The target is the YDG domain of the Arabidopsis thaliana E3 ubiquitin-protein ligase ORTHRUS 2.

Target sequence: VRNQGLLVGESWEDRLECRQWGAHFPHVAGIAGQSTYGAQSVALSGGYKDDEDHGEWFLYTGSGGRDLSGNKRTNKEQSFDQKFEKSNAALKLSCKLGYPVRVVRSHKEKRSAYAPEEGVRYDGVYRIEKCWRKVGVQGSFKVCRYLFVR

Starting nanobody, numbered sequentially along the chain: QVQLVESGGGLVQAGGSLRLSCAASGFTVSDDFMGWYRQAPGKQRELVAAISSKGIAFYGDSVKGRFTISRGNAKNTVYLQMNSLSVEDTAVYYCARINFDSDGDDLNDLVDYWGQGTQVTVSS

This is the structural model for those sequences.
């Protein structure tokens, strides 16, 4: 793993360059990890309205629950519940075991005052202090939520 | 029966300090996430500080560096030390137990028990 030389505050133009430096492996996905070993990193990049970024802590929304089938446009609306499976299970395991998780912030997270003005920035290690499922901001379907604290 | 009773509010000059206390009964404060919230006139109730069952504290943006949440497990009490107070800190302050099994979208909606509130007024 190439993350041994990473400095907090290092920036890259996008997640592909960030992946090359080992901060966050998935080019597209916001969560890097496996359900058997836990999550290693997450990216805050504006994918879910439910996310709340307060800098040294944030509320993160898991993946899934959106119907992207057929010719539908990019669907930002929840169509079914998220569950603690796959990447969401990896985050849950890291929460349970207290594992450190690397956090990157992307300029694409427009609702965060802590996002970089451009590119992607590595913002250090957080831990997941609690995970749960709750009805999301859209009111009909549950999302997986994670409280990250530095 | 769960009860949360706040004390320590009052009138203080800007730049001053106050320490709020929240005595809890009906549960053990170290088993739960506990929080302090505030509501200024005409504004929504907002999280000020919270402490996890493991003792990890986190803070609202406007109070970070000035306020400290802590707990006294022997007295089953949660504290909020408020330093460098300004007029913008004037509000009713509420002690809360945060229950992640509650239905809700944010930490305000996850509160299952509120205290009665204690008024903090910061004069210029």
């Amino acid at each position: 793993v190439r993350n041994q030389g990473l400095l907090v505050g290092e920036s890259w133009e996008d997640r592909l360059e960030c992946r090359q430096w080992g901060a966050h492996f998935p080019h597209v996905a916001g969560i890097a990890g496996q359900s058997t070993y836990g999550a290693q990193s997450v990216a805050l990049s504006g994918g879910y309205k439910d996310d709340e970024d307060h800098g040294e802590w944030f509320l993160y929304t898991g993946s899934g629950g959106r119907d992207l089938s057929g010719n539908k446009r990019t669907n930002k609306e929840q169509s079914f519940d998220q569950k603690f499976e796959k990447s969401n299970a990896a985050l849950k395991l890291s929460c349970k075991l207290g594992y450190p998780v690397r956090v990157v912030r992307s300029h694409k997270e427009k609702r965060s005052a802590y996002a970089p003005e451009e590119g992607v920035r590595y913002d250090g290690v957080y831990r997941i202090e609690k995970c749960w499922r709750k009805v999301g901001v859209q009111g009909s379907f549950k999302v997986c939520r994670y409280l990250f604290v530095r | 029966q769960v009860q949360l009773v706040e004390s320590g509010g009052g009138l203080v000059q800007a730049g001053g300090s106050l320490r709020l206390s929240c005595a809890a009964s009906g549960f053990t404060v170290s088993d739960d996430f506990m929080g302090w919230y505030r509501q200024a006139p005409g504004k929504q109730r907002e999280l000020v500080a919270a402490i996890s069952s493991k003792g990890i504290a986190f803070y609202g943006d406007s109070v970070k560096g000035r306020f400290t949440i802590s707990r006294g497990n022997a007295k089953n009490t949660v504290y909020l030390q408020m330093n460098s107070l300004s007029v913008e800190d004037t509000a009713v302050y509420y002690c809360a137990r945060i229950n992640f099994d509650s239905d809700g979208d944010d930490l305000n909606d996850l509160v299952d028990y509120w205290g009665q509130g204690t008024q903090v007024t910061v004069s210029s």

All structures and effects on binding described here are computational predictions, not measurements.

The first variant is K54Y/F58V/F100L/L110I. In the binder's CDR2, K54 grazes target C95 and E129, and F58 rests on target W57, L147 and V149. In CDR3, F100 lies against target K130 and W132, and L110 against the same tryptophan. The predicted effect on binding is strongly unfavorable. The variant has no reliable placement, so contacts cannot explain the loss, and the starting design remains the parent.

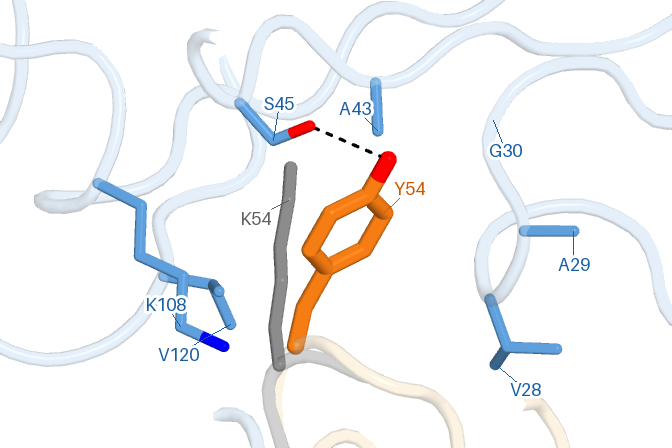
K54Y near target V28, A29 and K108, with the parent overlaid on the variant's pose, the old side chain gray, the new one orange and target residues blue. Throughout, dashed lines are the polar contacts of just the one model drawn; the description keeps to bonds found in a majority of the models.

F58W alone enlarges the ring that covers target W57, L147 and V149. Predicted affinity decreases sharply. No dependable pose emerges, but the indole may be too bulky for this hydrophobic patch.

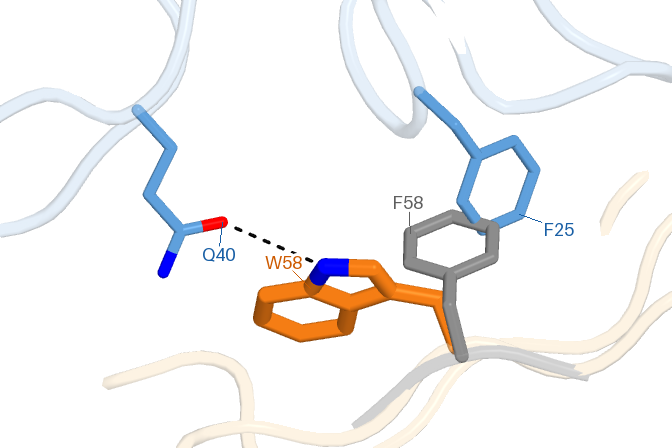
F58W near target F25 and Q40, with the parent overlaid on the variant's pose.

F100V puts a small, branched side chain in place of the ring against target K130 and W132. With this change, the binder is expected to bind much less strongly. Its placement is uncertain, leaving open whether this parent needs the ring or its loop accommodates valine poorly.

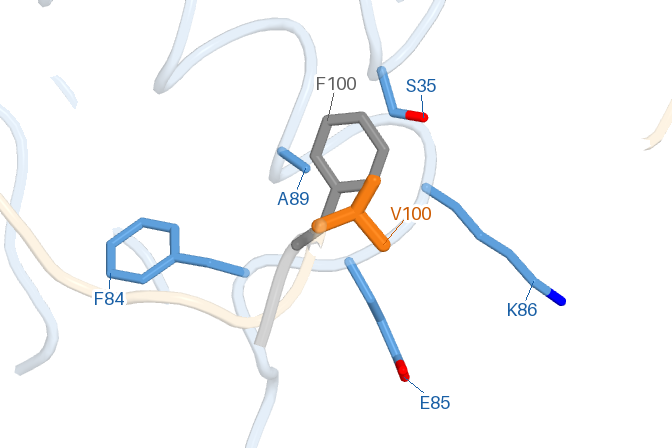
F100V near target F84, E85 and K86, with the parent overlaid.

F33L/F58Y/F100L/D105G changes both of those phenylalanines along with CDR1 residue F33, which touches target E129 and K130, and CDR3 residue D105, which makes backbone hydrogen bonds with target K134 and R145. The variant is predicted to be far less able to bind. It finds no convincing pose, and the four changes cannot be judged separately.

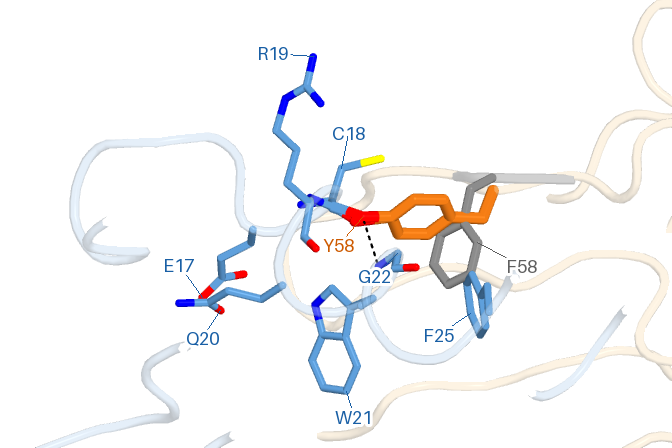
F58Y near target R19, W21 and F25, with the parent overlaid.

K54D/F100L/G104S/D105S reverses the charge beside target E129 and alters three CDR3 residues: F100 on target K130 and W132, G104 at the edge of target K134, and the backbone-bonded D105. The modelled interaction is weakened. The pose is unreliable, so repulsion between binder D54 and target E129 is only one possible cause.

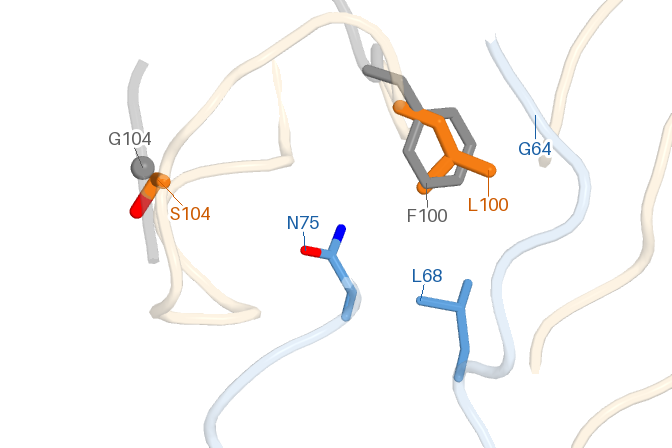
F100L and G104S with target G64, L68 and N75, with the parent overlaid.

L110F replaces the leucine against target W132 with an aromatic residue. The swap yields a weaker predicted binder. New contacts cannot be assigned with confidence, though the larger, stiffer side chain may fit poorly beside the tryptophan.

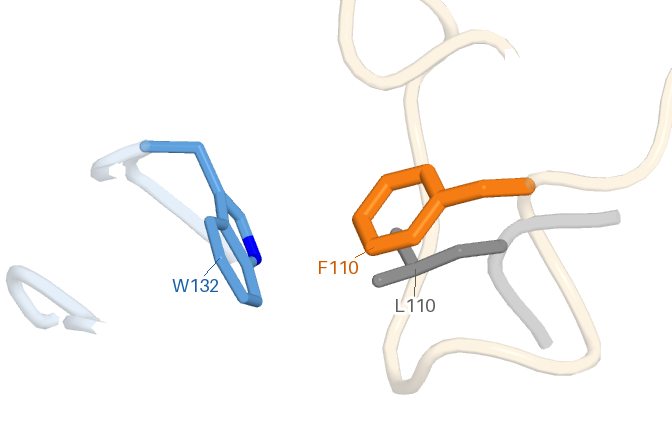
L110F beside target W132.

Y59F removes the hydroxyl from a CDR2 residue that makes a backbone hydrogen bond with target W57. The computed effect is about neutral. Binder F59 keeps the bond, which suggests that the hydroxyl is dispensable. The change is not carried forward.

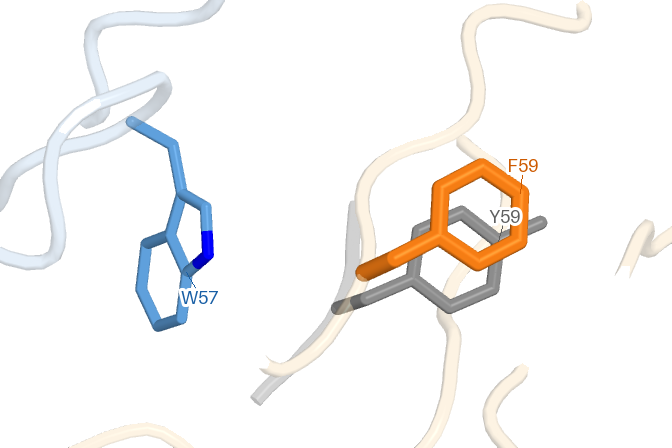
Y59F beside target W57.

F58Y/F100E/G104E adds a hydroxyl to the ring on target W57, L147 and V149, and places acids at positions that touch target K130, W132 and, lightly, K134. Predicted affinity falls steeply, and the starting design is still the parent. Although acids might seem suited to these lysines, there is no trustworthy pose to show any pairing or explain the loss.

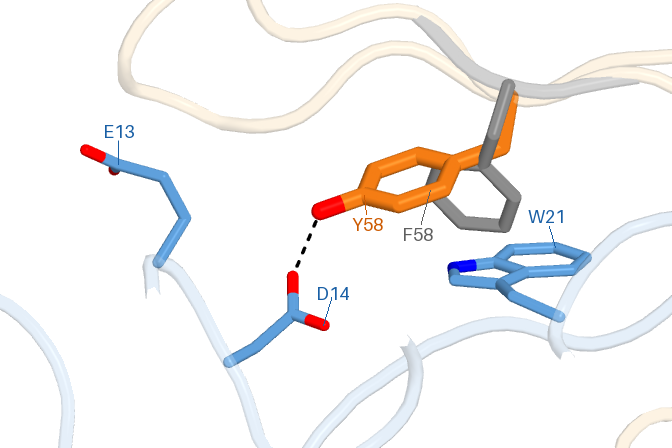
F58Y near target E13, D14 and W21, with the parent overlaid.

D105W puts a large aromatic residue where aspartate makes backbone hydrogen bonds with target K134 and R145. So changed, the binder is expected to bind more strongly, and it becomes the parent. W105 spreads across target D50, K134, V135, G136, V137, V143 and R145, while binder S102 gains a backbone hydrogen bond with target K134. The indole probably helps by covering the valines and the aliphatic parts of the basic side chains.

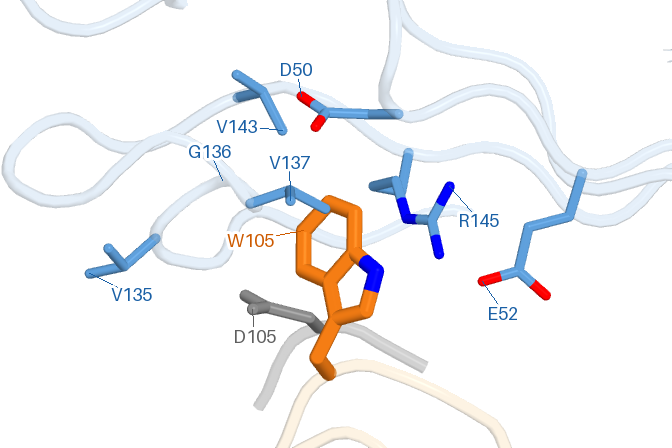
D105W among target D50, V135, G136, V137, V143 and R145.

S53D/K54R/I56R/W105D gives up that tryptophan packing and changes three CDR2 residues. Binder S53 has no steady contact, K54 brushes target C95, G98 and E129, and I56 rests on target E129 and V149. The variant is predicted to be better able to bind, and all four changes are carried forward. R54 hydrogen-bonds to the backbone of target C95 and I128. R56 lies against target R127 and E129 and forms a salt bridge with the latter, despite the like charge of R127. D53 has no steady partner, and D105 makes a salt bridge with target K134 and a backbone hydrogen bond with target R145. The long, hydrogen-donating arginines plausibly supply the gain, but this variant isolates neither.

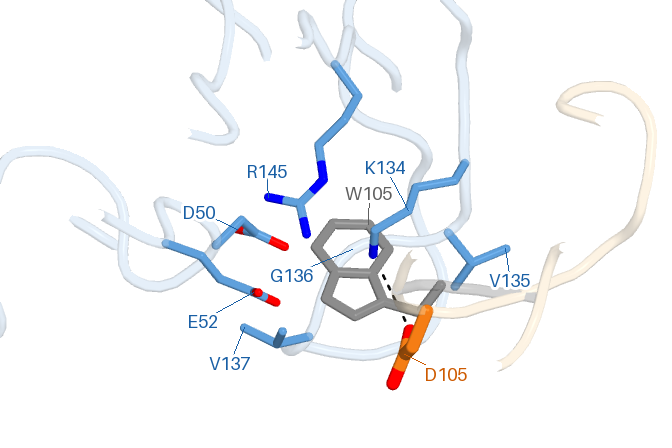
W105D among target K134, V137 and R145.

F100E exchanges the ring on target K130 and W132 for an acid. Predicted binding is roughly preserved, and the parent is retained. E100 makes a backbone hydrogen bond with target K130, binder R54 gains a salt bridge with target E129, and binder D105 loses its bonds to target K134 and R145. The contrast with F100V may reflect a loop that accepts glutamate better than valine, or a revised CDR2 that makes the ring less necessary.

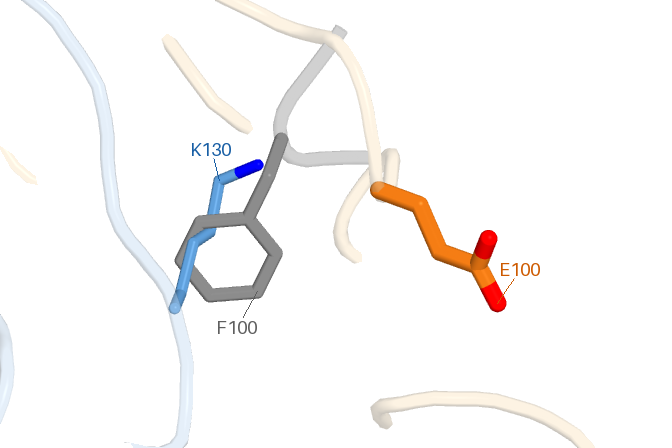
F100E beside target K130, with the parent overlaid.

S102G removes a CDR3 side chain with no steady target contact in this parent. The resulting binder is expected to bind much like the parent and is not adopted. G102 also lacks a steady contact, and the backbone hydrogen bond between binder D105 and target R145 disappears at no evident cost.

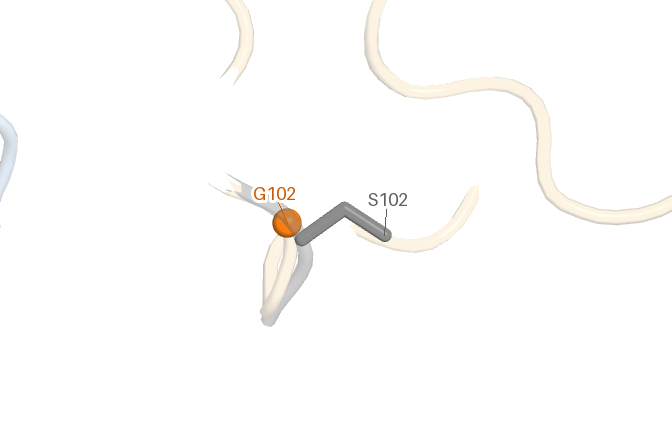
S102G, with no target residue close enough to be drawn.

D31T/A57P/F58L changes D31, which has no steady partner, A57, which grazes target V149, and F58 on target W57, L147 and V149. The predicted effect is essentially neutral, so the parent stays. T31 remains free, P57 still grazes the valine, and L58 reaches all three residues of the patch. The patch therefore appears to accept a suitably shaped hydrophobic side chain without an aromatic ring.

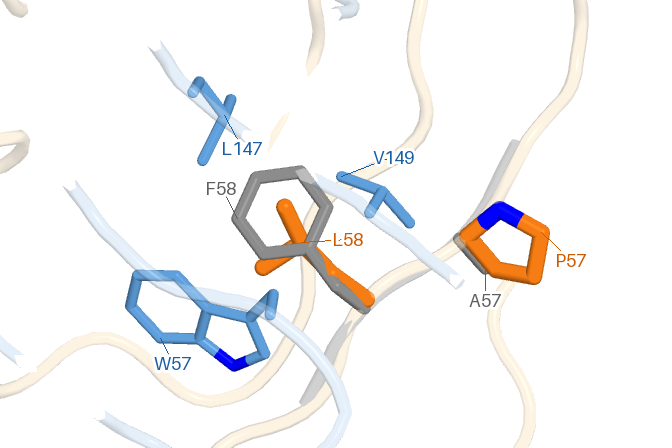
F58L and A57P with target W57, L147 and V149.

D31T/D32N/F58L combines the same change on that patch with the removal of two CDR1 charges, neither in steady contact with the target. Computed affinity is about maintained, and the parent is again kept. T31 and N32 find no lasting partners, while L58 touches target W57 and L147 but not V149. Binder D105 loses its bonds to target K134 and R145, again suggesting that they are not essential.

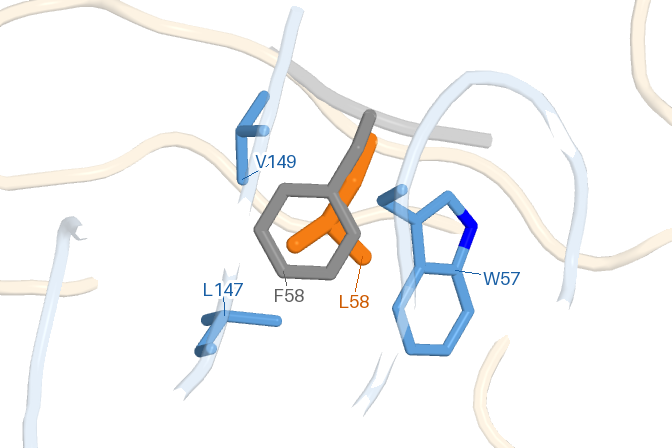
F58L with target W57, L147 and V149.

R56I restores the starting residue where arginine lies against target R127 and pairs with target E129. With this reversion, the binder is predicted to bind less strongly, so arginine stays. I56 touches target E129 and V149 but cannot form a salt bridge. Binder R54 now pairs with E129, apparently without compensating, and binder D105 loses its two bonds. This single change supports a real share for R56 in the earlier predicted gain.

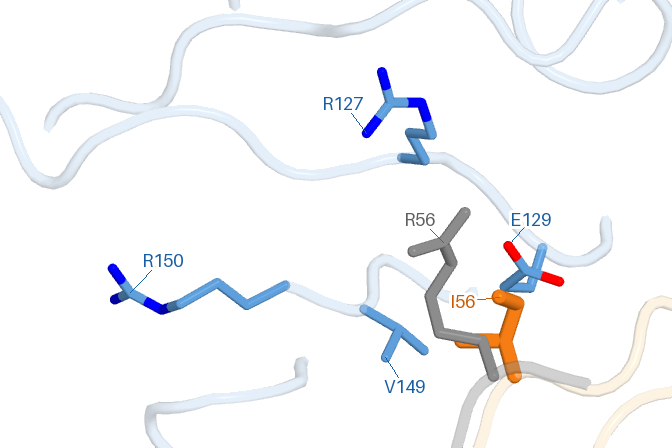
R56I with target R127, E129, V149 and R150.

D31T/F58L/D106S changes the non-contacting D31, F58 on the hydrophobic patch, and CDR3 residue D106, which lightly touches target E52. The modelled interaction is strengthened, and the variant becomes the parent. T31 still has no steady contact, L58 covers target W57, L147 and V149, and S106 skims target E52, L59 and R145. Because D31T/F58L appears in two neutral variants, relief of repulsion between binder D106 and target E52 is a reasonable inference, although D106S is not tested alone.

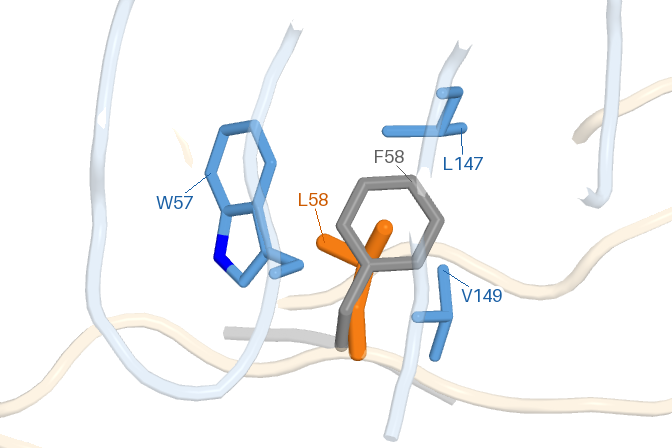
F58L against target W57, L147 and V149.

R56I is now applied to this parent, in which the arginine touches target R127, E129 and V149, forms a salt bridge with E129, and hydrogen-bonds to the backbone of target V149 and R150. The swap gives a weaker predicted binder and is not kept. I56 retains only packing against target E129 and V149, and binder R54 loses its bond to the target C95 backbone. In both parents, hydrophobic contact seems unable to replace the arginine's polar interactions.

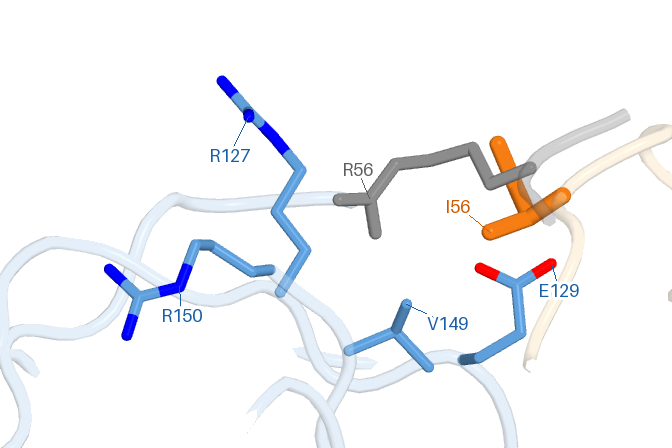
R56I beside target R127, E129, V149 and R150.

The best design overall carries D31T/S53D/K54R/I56R/F58L/D106S. It is predicted to bind far better than the starting nanobody, with moderate confidence in the modelled interface.

Final sequence: QVQLVESGGGLVQAGGSLRLSCAASGFTVSTDFMGWYRQAPGKQRELVAAISDRGRALYGDSVKGRFTISRGNAKNTVYLQMNSLSVEDTAVYYCARINFDSDGDSLNDLVDYWGQGTQVTVSS

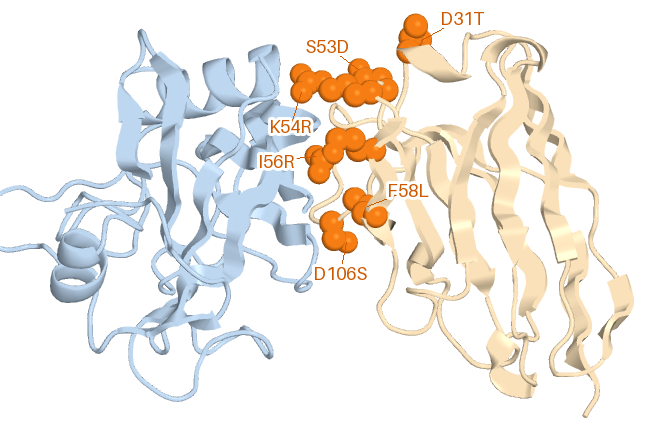
The final complex, with the target pale blue, the binder pale orange and the side chains that differ from the start shown as orange spheres.

For this target, the predictions favor a CDR2 that combines polar anchoring with compact hydrophobic packing. Arginine at binder position 56 has the clearest support, pairing with target E129 and reaching the backbone of V149 and R150. Arginine at 54 adds a bond to the target C95 backbone, though its contribution is not isolated. Position 58 suits leucine or phenylalanine against target W57, L147 and V149. Around these, binder L47 and L107 and the Y59 backbone engage target W57, binder F33 covers target E129, K130 and L147, and framework D61 and K64 bond to target Y114 and E56, respectively.

In CDR3, F100 covers target K130 and W132, although glutamate is tolerated there once CDR2 is revised. A small neutral residue at 106 appears preferable to an acid near target E52. Position 105 accepts aspartate, and tryptophan improves predicted binding in the starting design but is untested alongside the arginines. The predictions argue against isoleucine at binder position 56 and, at least in the starting design, tryptophan at 58, valine at 100 and phenylalanine at 110.